# Side-chain changes in a minibinder against the HMA domain of rat copper-transporting ATPase 1

Target HMA domain: GILELVVRGMTCASCVHKIESTLTKHKGIFYCSVALATNKAHIKYDPEIIGPRDIIHTIGNLGFEAS

Starting binder, 78 residues: SKYLNIAIPLNKAFKDWKYKYIERKIQERIKEEAKKKGGYLSDRERERIEKEVSYEKLAQLEPIMERFHDIMMFLMQQ

Here is the predicted structure of the unmutated complex.
Amino acid sequence: GILELVVRGMTCASCVHKIESTLTKHKGIFYCSVALATNKAHIKYDPEIIGPRDIIHTIGNLGFEAS
Amino acid sequence: SKYLNIAIPLNKAFKDWKYKYIERKIQERIKEEAKKKGGYLSDRERERIEKEVSYEKLAQLEPIMERFHDIMMFLMQQ
Repeated sequence: GILELVVRGMTCASCVHKIESTLTKHKGIFYCSVALATNKAHIKYDPEIIGPRDIIHTIGNLGFEAS
Repeated sequence: SKYLNIAIPLNKAFKDWKYKYIERKIQERIKEEAKKKGGYLSDRERERIEKEVSYEKLAQLEPIMERFHDIMMFLMQQ
């Protein structure tokens, strides 16, 4: 599956790196790219392992808001 | 994709490099501004620099990140 999210609360490269590194550790995430300037995240994932709700929840646990 | 064993470590290497590159640029800018101010910057000034350099460098890297994204999509479709 492919998921595009709006991510709020990012202020620097550390925020981007935290999201990208955390999501890439999940088994069902093939690829994650976060753009600070546009507040967008693009995620390629395996819907049999993880879903959009879980991805959004993971980002929320890091202190950001995804939708 | 028959190239996932290449694509996954490639993505990690690129993202790690990107972060280290930007971190280095932040530290270089902090040192430059600290030198102009007699050697010290407040935590607020350091945070401002981190934000400014992060936005600047991520914007400068955008074309490279876009080309990298294209490469990743190609590898995952094979």

The site runs from a loop at target residues M10 to C12, across the helix carrying A13, S14, V16, H17 and E20 and the nearby L36 and A37, to a sheet presenting F30, Y31 and K44. The binder covers it with two helices. All structures are predicted, and each effect comes from comparing computed interfaces, with nothing measured. Each design is made from, and judged against, the best so far, called the reference.

## 1. E50M

E50M ranks lower than the starting design. On binder helix 2, E50 rests against target C12 and hydrogen bonds to S14. Methionine cannot replace that bond, a plausible cost, although the variant has no reliable placement to inspect.

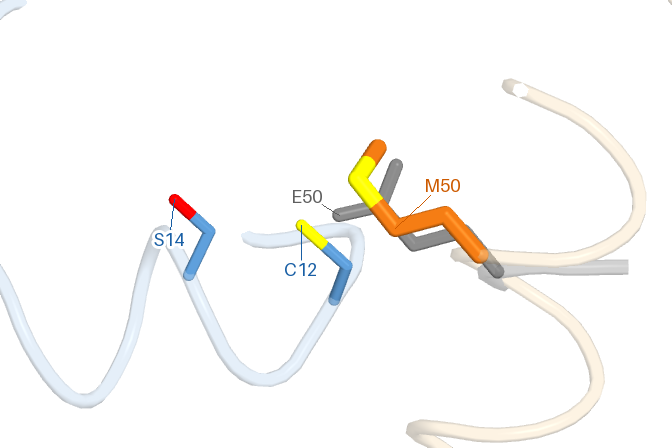
E50M beside target C12 and S14, with the old side chain gray, the new one orange and target residues blue. Throughout, dashed lines are the polar contacts of just the one model drawn; the text follows the consensus of the predictions, so the two can differ.

## 2. L58M

L58M is expected to enhance affinity and becomes the reference. This helix 2 position keeps target L36 and trades A13 for V16, while binder F68 gains contact with target Y31. The longer, unbranched side chain may fit this hydrophobic patch better.

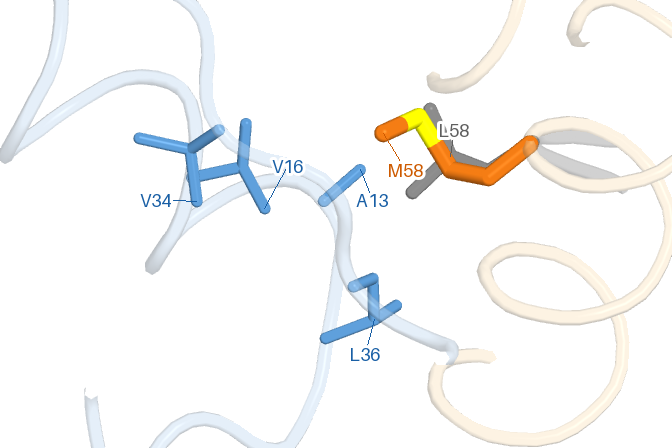
L58M with target A13, V16, V34 and L36.

## 3. E50I

The predicted effect of E50I is strongly negative. Isoleucine still touches target C12 but loses the S14 hydrogen bond. Elsewhere, binder F68 leaves target Y31, while binder K15 gains a salt bridge to E20 and binder H69 meets H42. Both hydrophobic replacements fare worse, suggesting that position 50 needs its polar group.

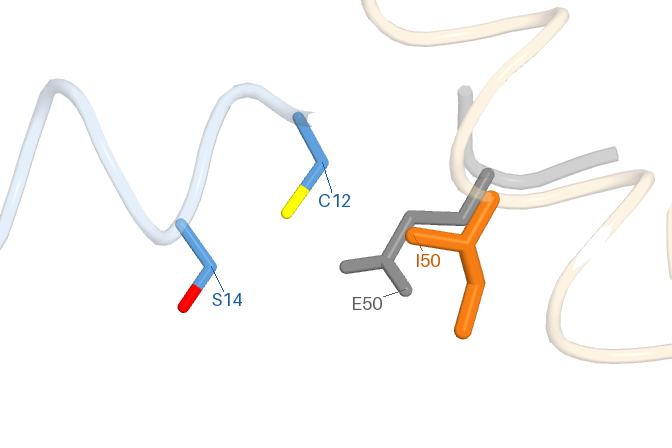
E50I beside target C12 and S14.

## 4. M76R

M76R is expected to be a much weaker binder. Near the end of helix 2, M76 lies against target F30, Y31 and K44. The variant cannot be placed confidently; arginine probably suits neither the aromatic surface nor the positive charge of K44.

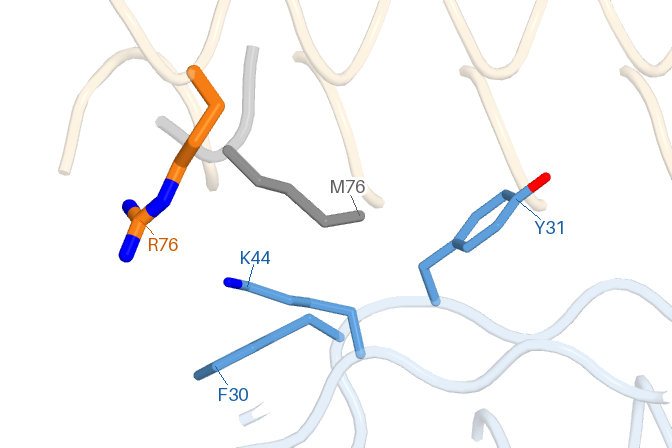
M76R, laid onto the earlier design's pose, with target F30, Y31 and K44.

## 5. M72Q

M72Q ranks far lower. Both side chains reach target Y31 from helix 2, but a polar amide is probably a poorer cover for the ring. At the other end of the site, binder E50 loses its hydrogen bond to target S14 and binder Y19 gains contact there, so the cost may not be purely local.

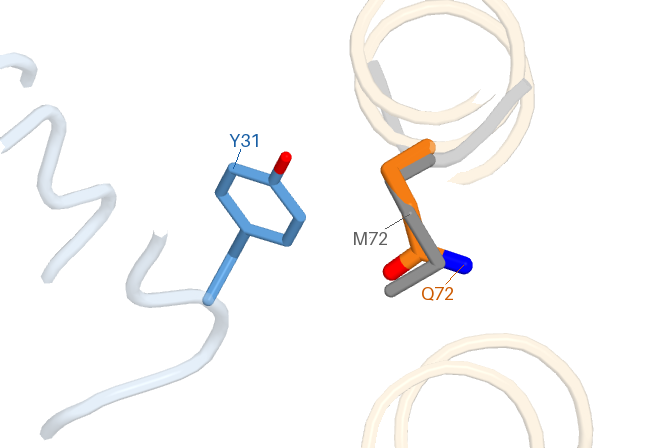
M72Q beside target Y31.

## 6. K15Y

K15Y is expected to reduce affinity sharply. On helix 1, K15 lies along target E20 and hydrogen bonds to the C32 backbone. No dependable binding mode emerges with tyrosine, whose large, rigid ring may be hard to accommodate.

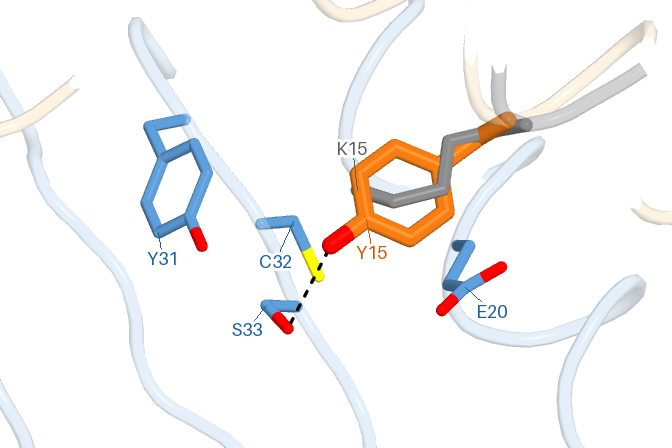
K15Y with target E20, Y31, C32 and S33.

## 7. Y55R

Y55R ranks about level with the reference and is not kept. Arginine preserves this helix 2 position's contact with target L36, and binder Y19 picks up target S14. The aliphatic part of arginine can apparently stand in for the ring.

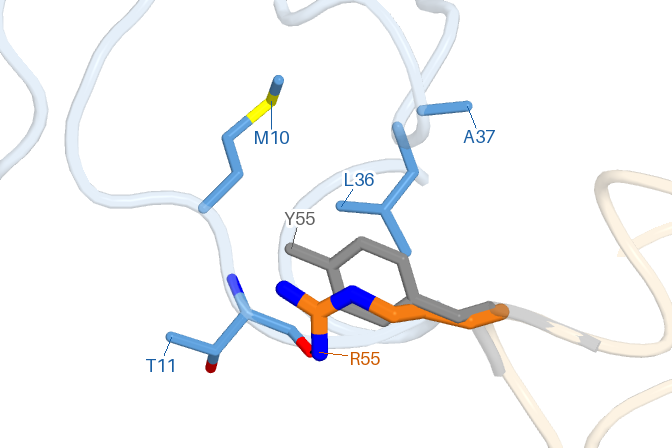
Y55R with target M10, T11, L36 and A37.

## 8. Y19R

For Y19R, the predicted effect is strongly negative. In the reference, Y19 on helix 1 covers target A13 and H17. The variant's placement is uncertain, but arginine may lack the broad, flat surface needed against the target helix.

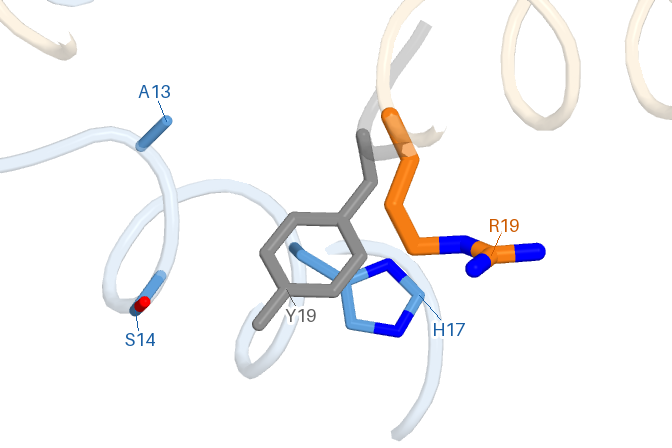
Y19R with target A13, S14 and H17.

## 9. Q77D

Q77D is expected to be a stronger binder and is carried forward with L58M. Q77, at the end of helix 2, has no consistent target contact, whereas aspartate forms a salt bridge with target K44. That added charge pair at the rim is the likely benefit.

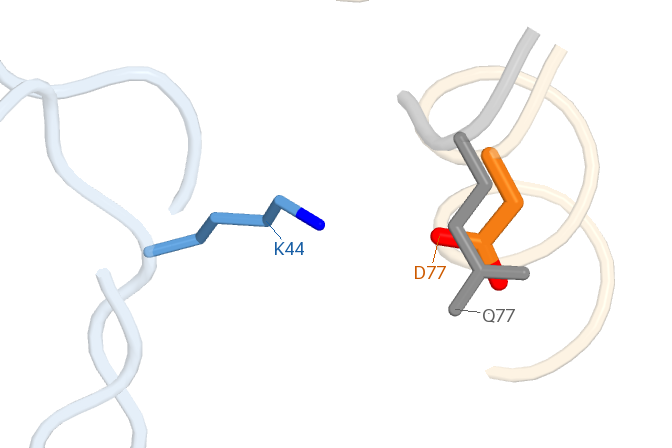
Q77D beside target K44.

## 10. E23M

E23M ranks higher and joins the reference. Glutamate and methionine alike only graze target S14 from helix 1, so the contacts do not explain the gain.

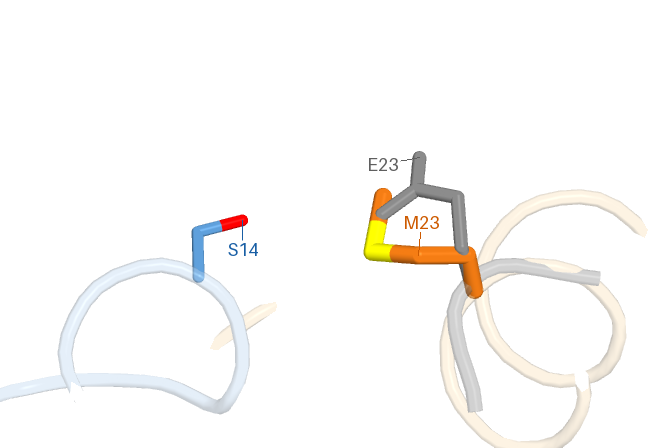
E23M beside target S14.

## 11. L4A

L4A is expected to reduce affinity. Early in helix 1, L4 leans on target F30, and alanine makes no lasting contact. Even this peripheral hydrophobic packing seems to contribute.

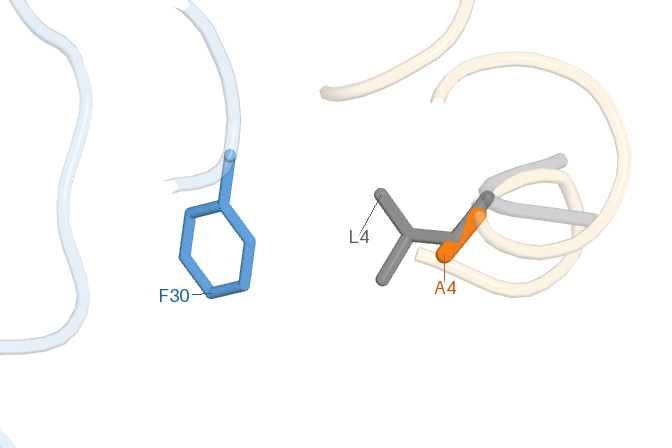
L4A beside target F30.

## 12. M72L

M72L ranks far lower. Leucine fails to hold methionine's contact with target Y31. Taken with M72Q, this suggests that the position needs both reach and nonpolar character: glutamine offers only the first, leucine only the second.

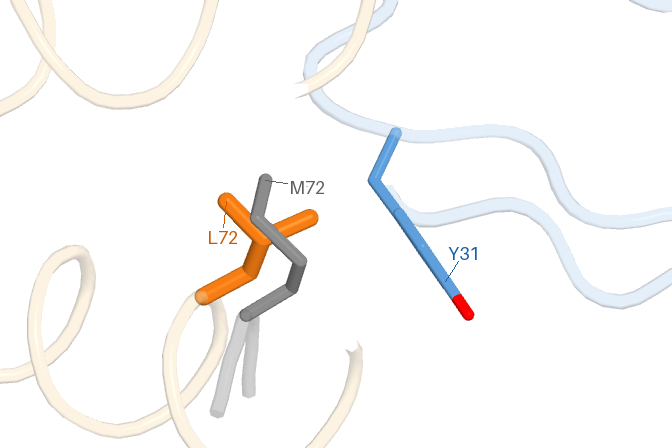
M72L beside target Y31.

## 13. S54Y

S54Y is expected to be a far weaker binder. S54 on helix 2 sits against target C12 and A13 and hydrogen bonds to the A13 backbone. Tyrosine yields no trustworthy arrangement, probably because it is too large for so close an approach.

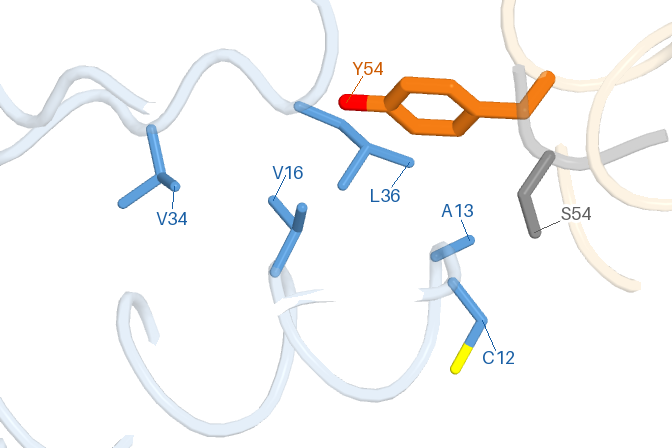
S54Y with target C12, A13, V16, V34 and L36.

## 14. K15I

The predicted effect of K15I is strongly positive, and it enters the reference. Isoleucine stays against target E20 but gives up the hydrogen bond to the C32 backbone, which binder N11 now supplies. Binder K12 also gains target T24, and binder K51 gains T11. A compact hydrophobic residue may let the binder settle more closely than lysine or the bulkier tyrosine allows.

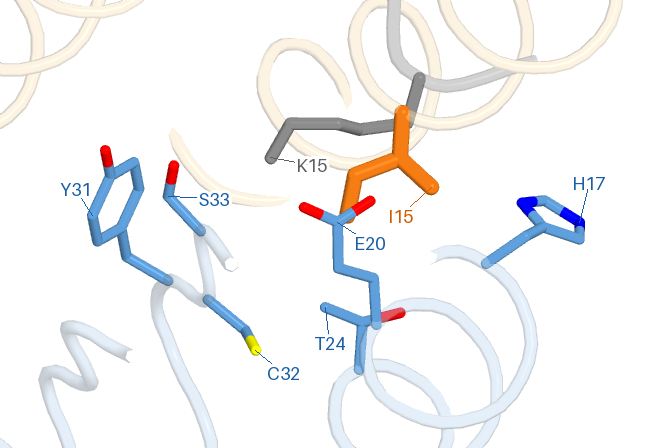
K15I with target H17, E20, T24, Y31, C32 and S33.

## 15. Y55F

Y55F leaves predicted affinity essentially unchanged, so tyrosine stays. Both rings contact target L36 and A37, and binder M65 additionally meets target A35 in the variant. The hydroxyl appears dispensable, consistent with the tolerance of Y55R.

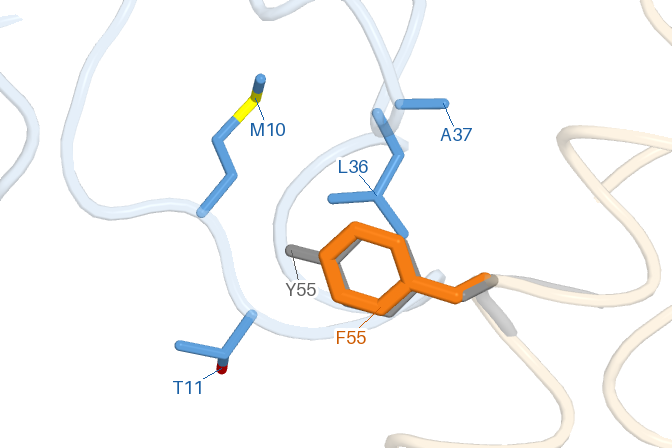
Y55F with target M10, T11, L36 and A37.

## 16. S54A

S54A is expected to reduce affinity greatly. Alanine retains the contacts with target C12 and A13 but cannot make the backbone hydrogen bond. Binder Y19 also loses its packing against S14, and binder E50 against C12. Since bulk cannot be the trouble here, the serine hydroxyl itself probably anchors this region.

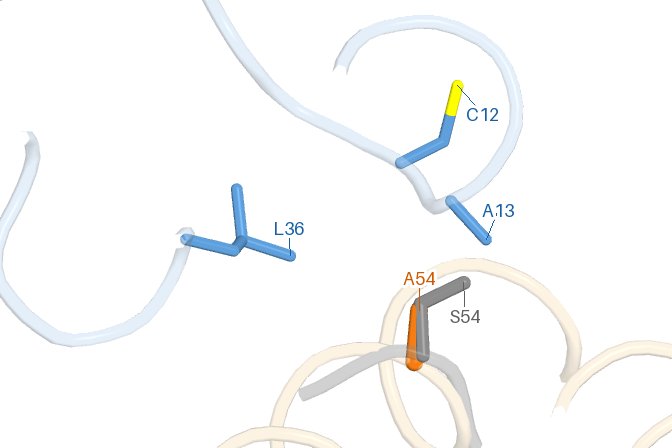
S54A with target C12, A13 and L36.

## 17. K51Q

The predicted effect of K51Q is neutral, and lysine is retained. Either side chain touches target T11 from helix 2, so the positive charge seems unimportant.

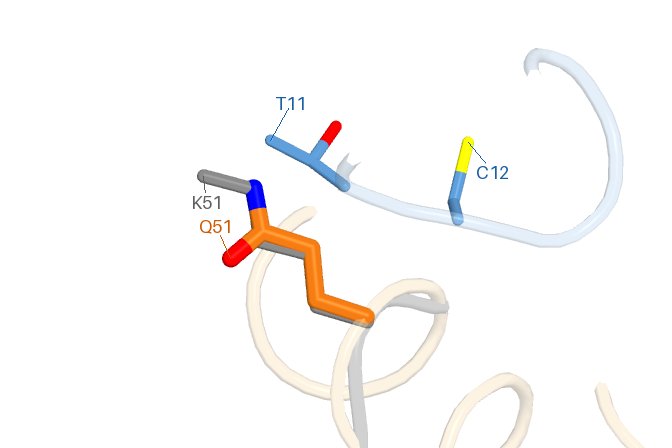
K51Q beside target T11 and C12.

## The best design and what the target wants

The highest-ranked design carries K15I/E23M/L58M/Q77D: SKYLNIAIPLNKAFIDWKYKYIMRKIQERIKEEAKKKGGYLSDRERERIEKEVSYEKMAQLEPIMERFHDIMMFLMDQ

It ranks far higher than the start, and its interface is predicted with confidence.

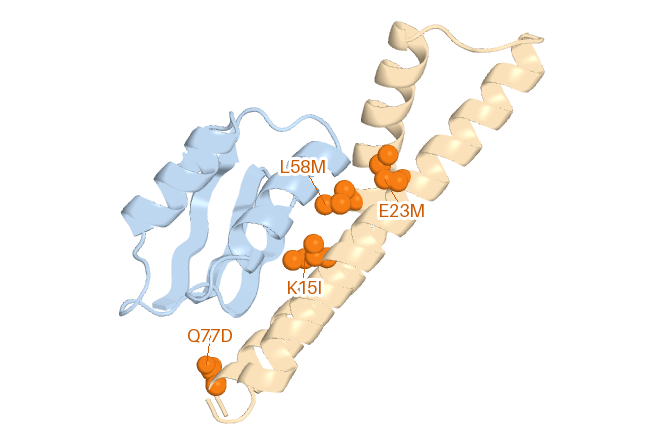
The final complex, with the target pale blue, the binder pale orange and side chains that differ from the start as orange spheres.

Around target C12, A13 and S14, the predictions favor precise polar contacts: a small hydroxyl at binder position 54 for the A13 backbone, and glutamate at 50 for S14. Along the target helix they favor nonpolar packing, with an aromatic ring at 19 over A13 and H17, methionine at 58 against V16 and L36, and a compact isoleucine at 15 beside E20, whose charge is met by binder K18.

On the sheet, they favor covering target F30 and Y31 with binder L4, M72 and M76, and pairing target K44 with an acid at 77. Methionine is preferred at 23 for no evident reason, while 51 and 55 tolerate the mutations tried.

The predictions argue against hydrophobic replacements at 50, tyrosine at 15 or 54, losing the hydroxyl at 54, arginine at 19 or 76, trimming position 4, and a polar or shorter, branched residue at 72.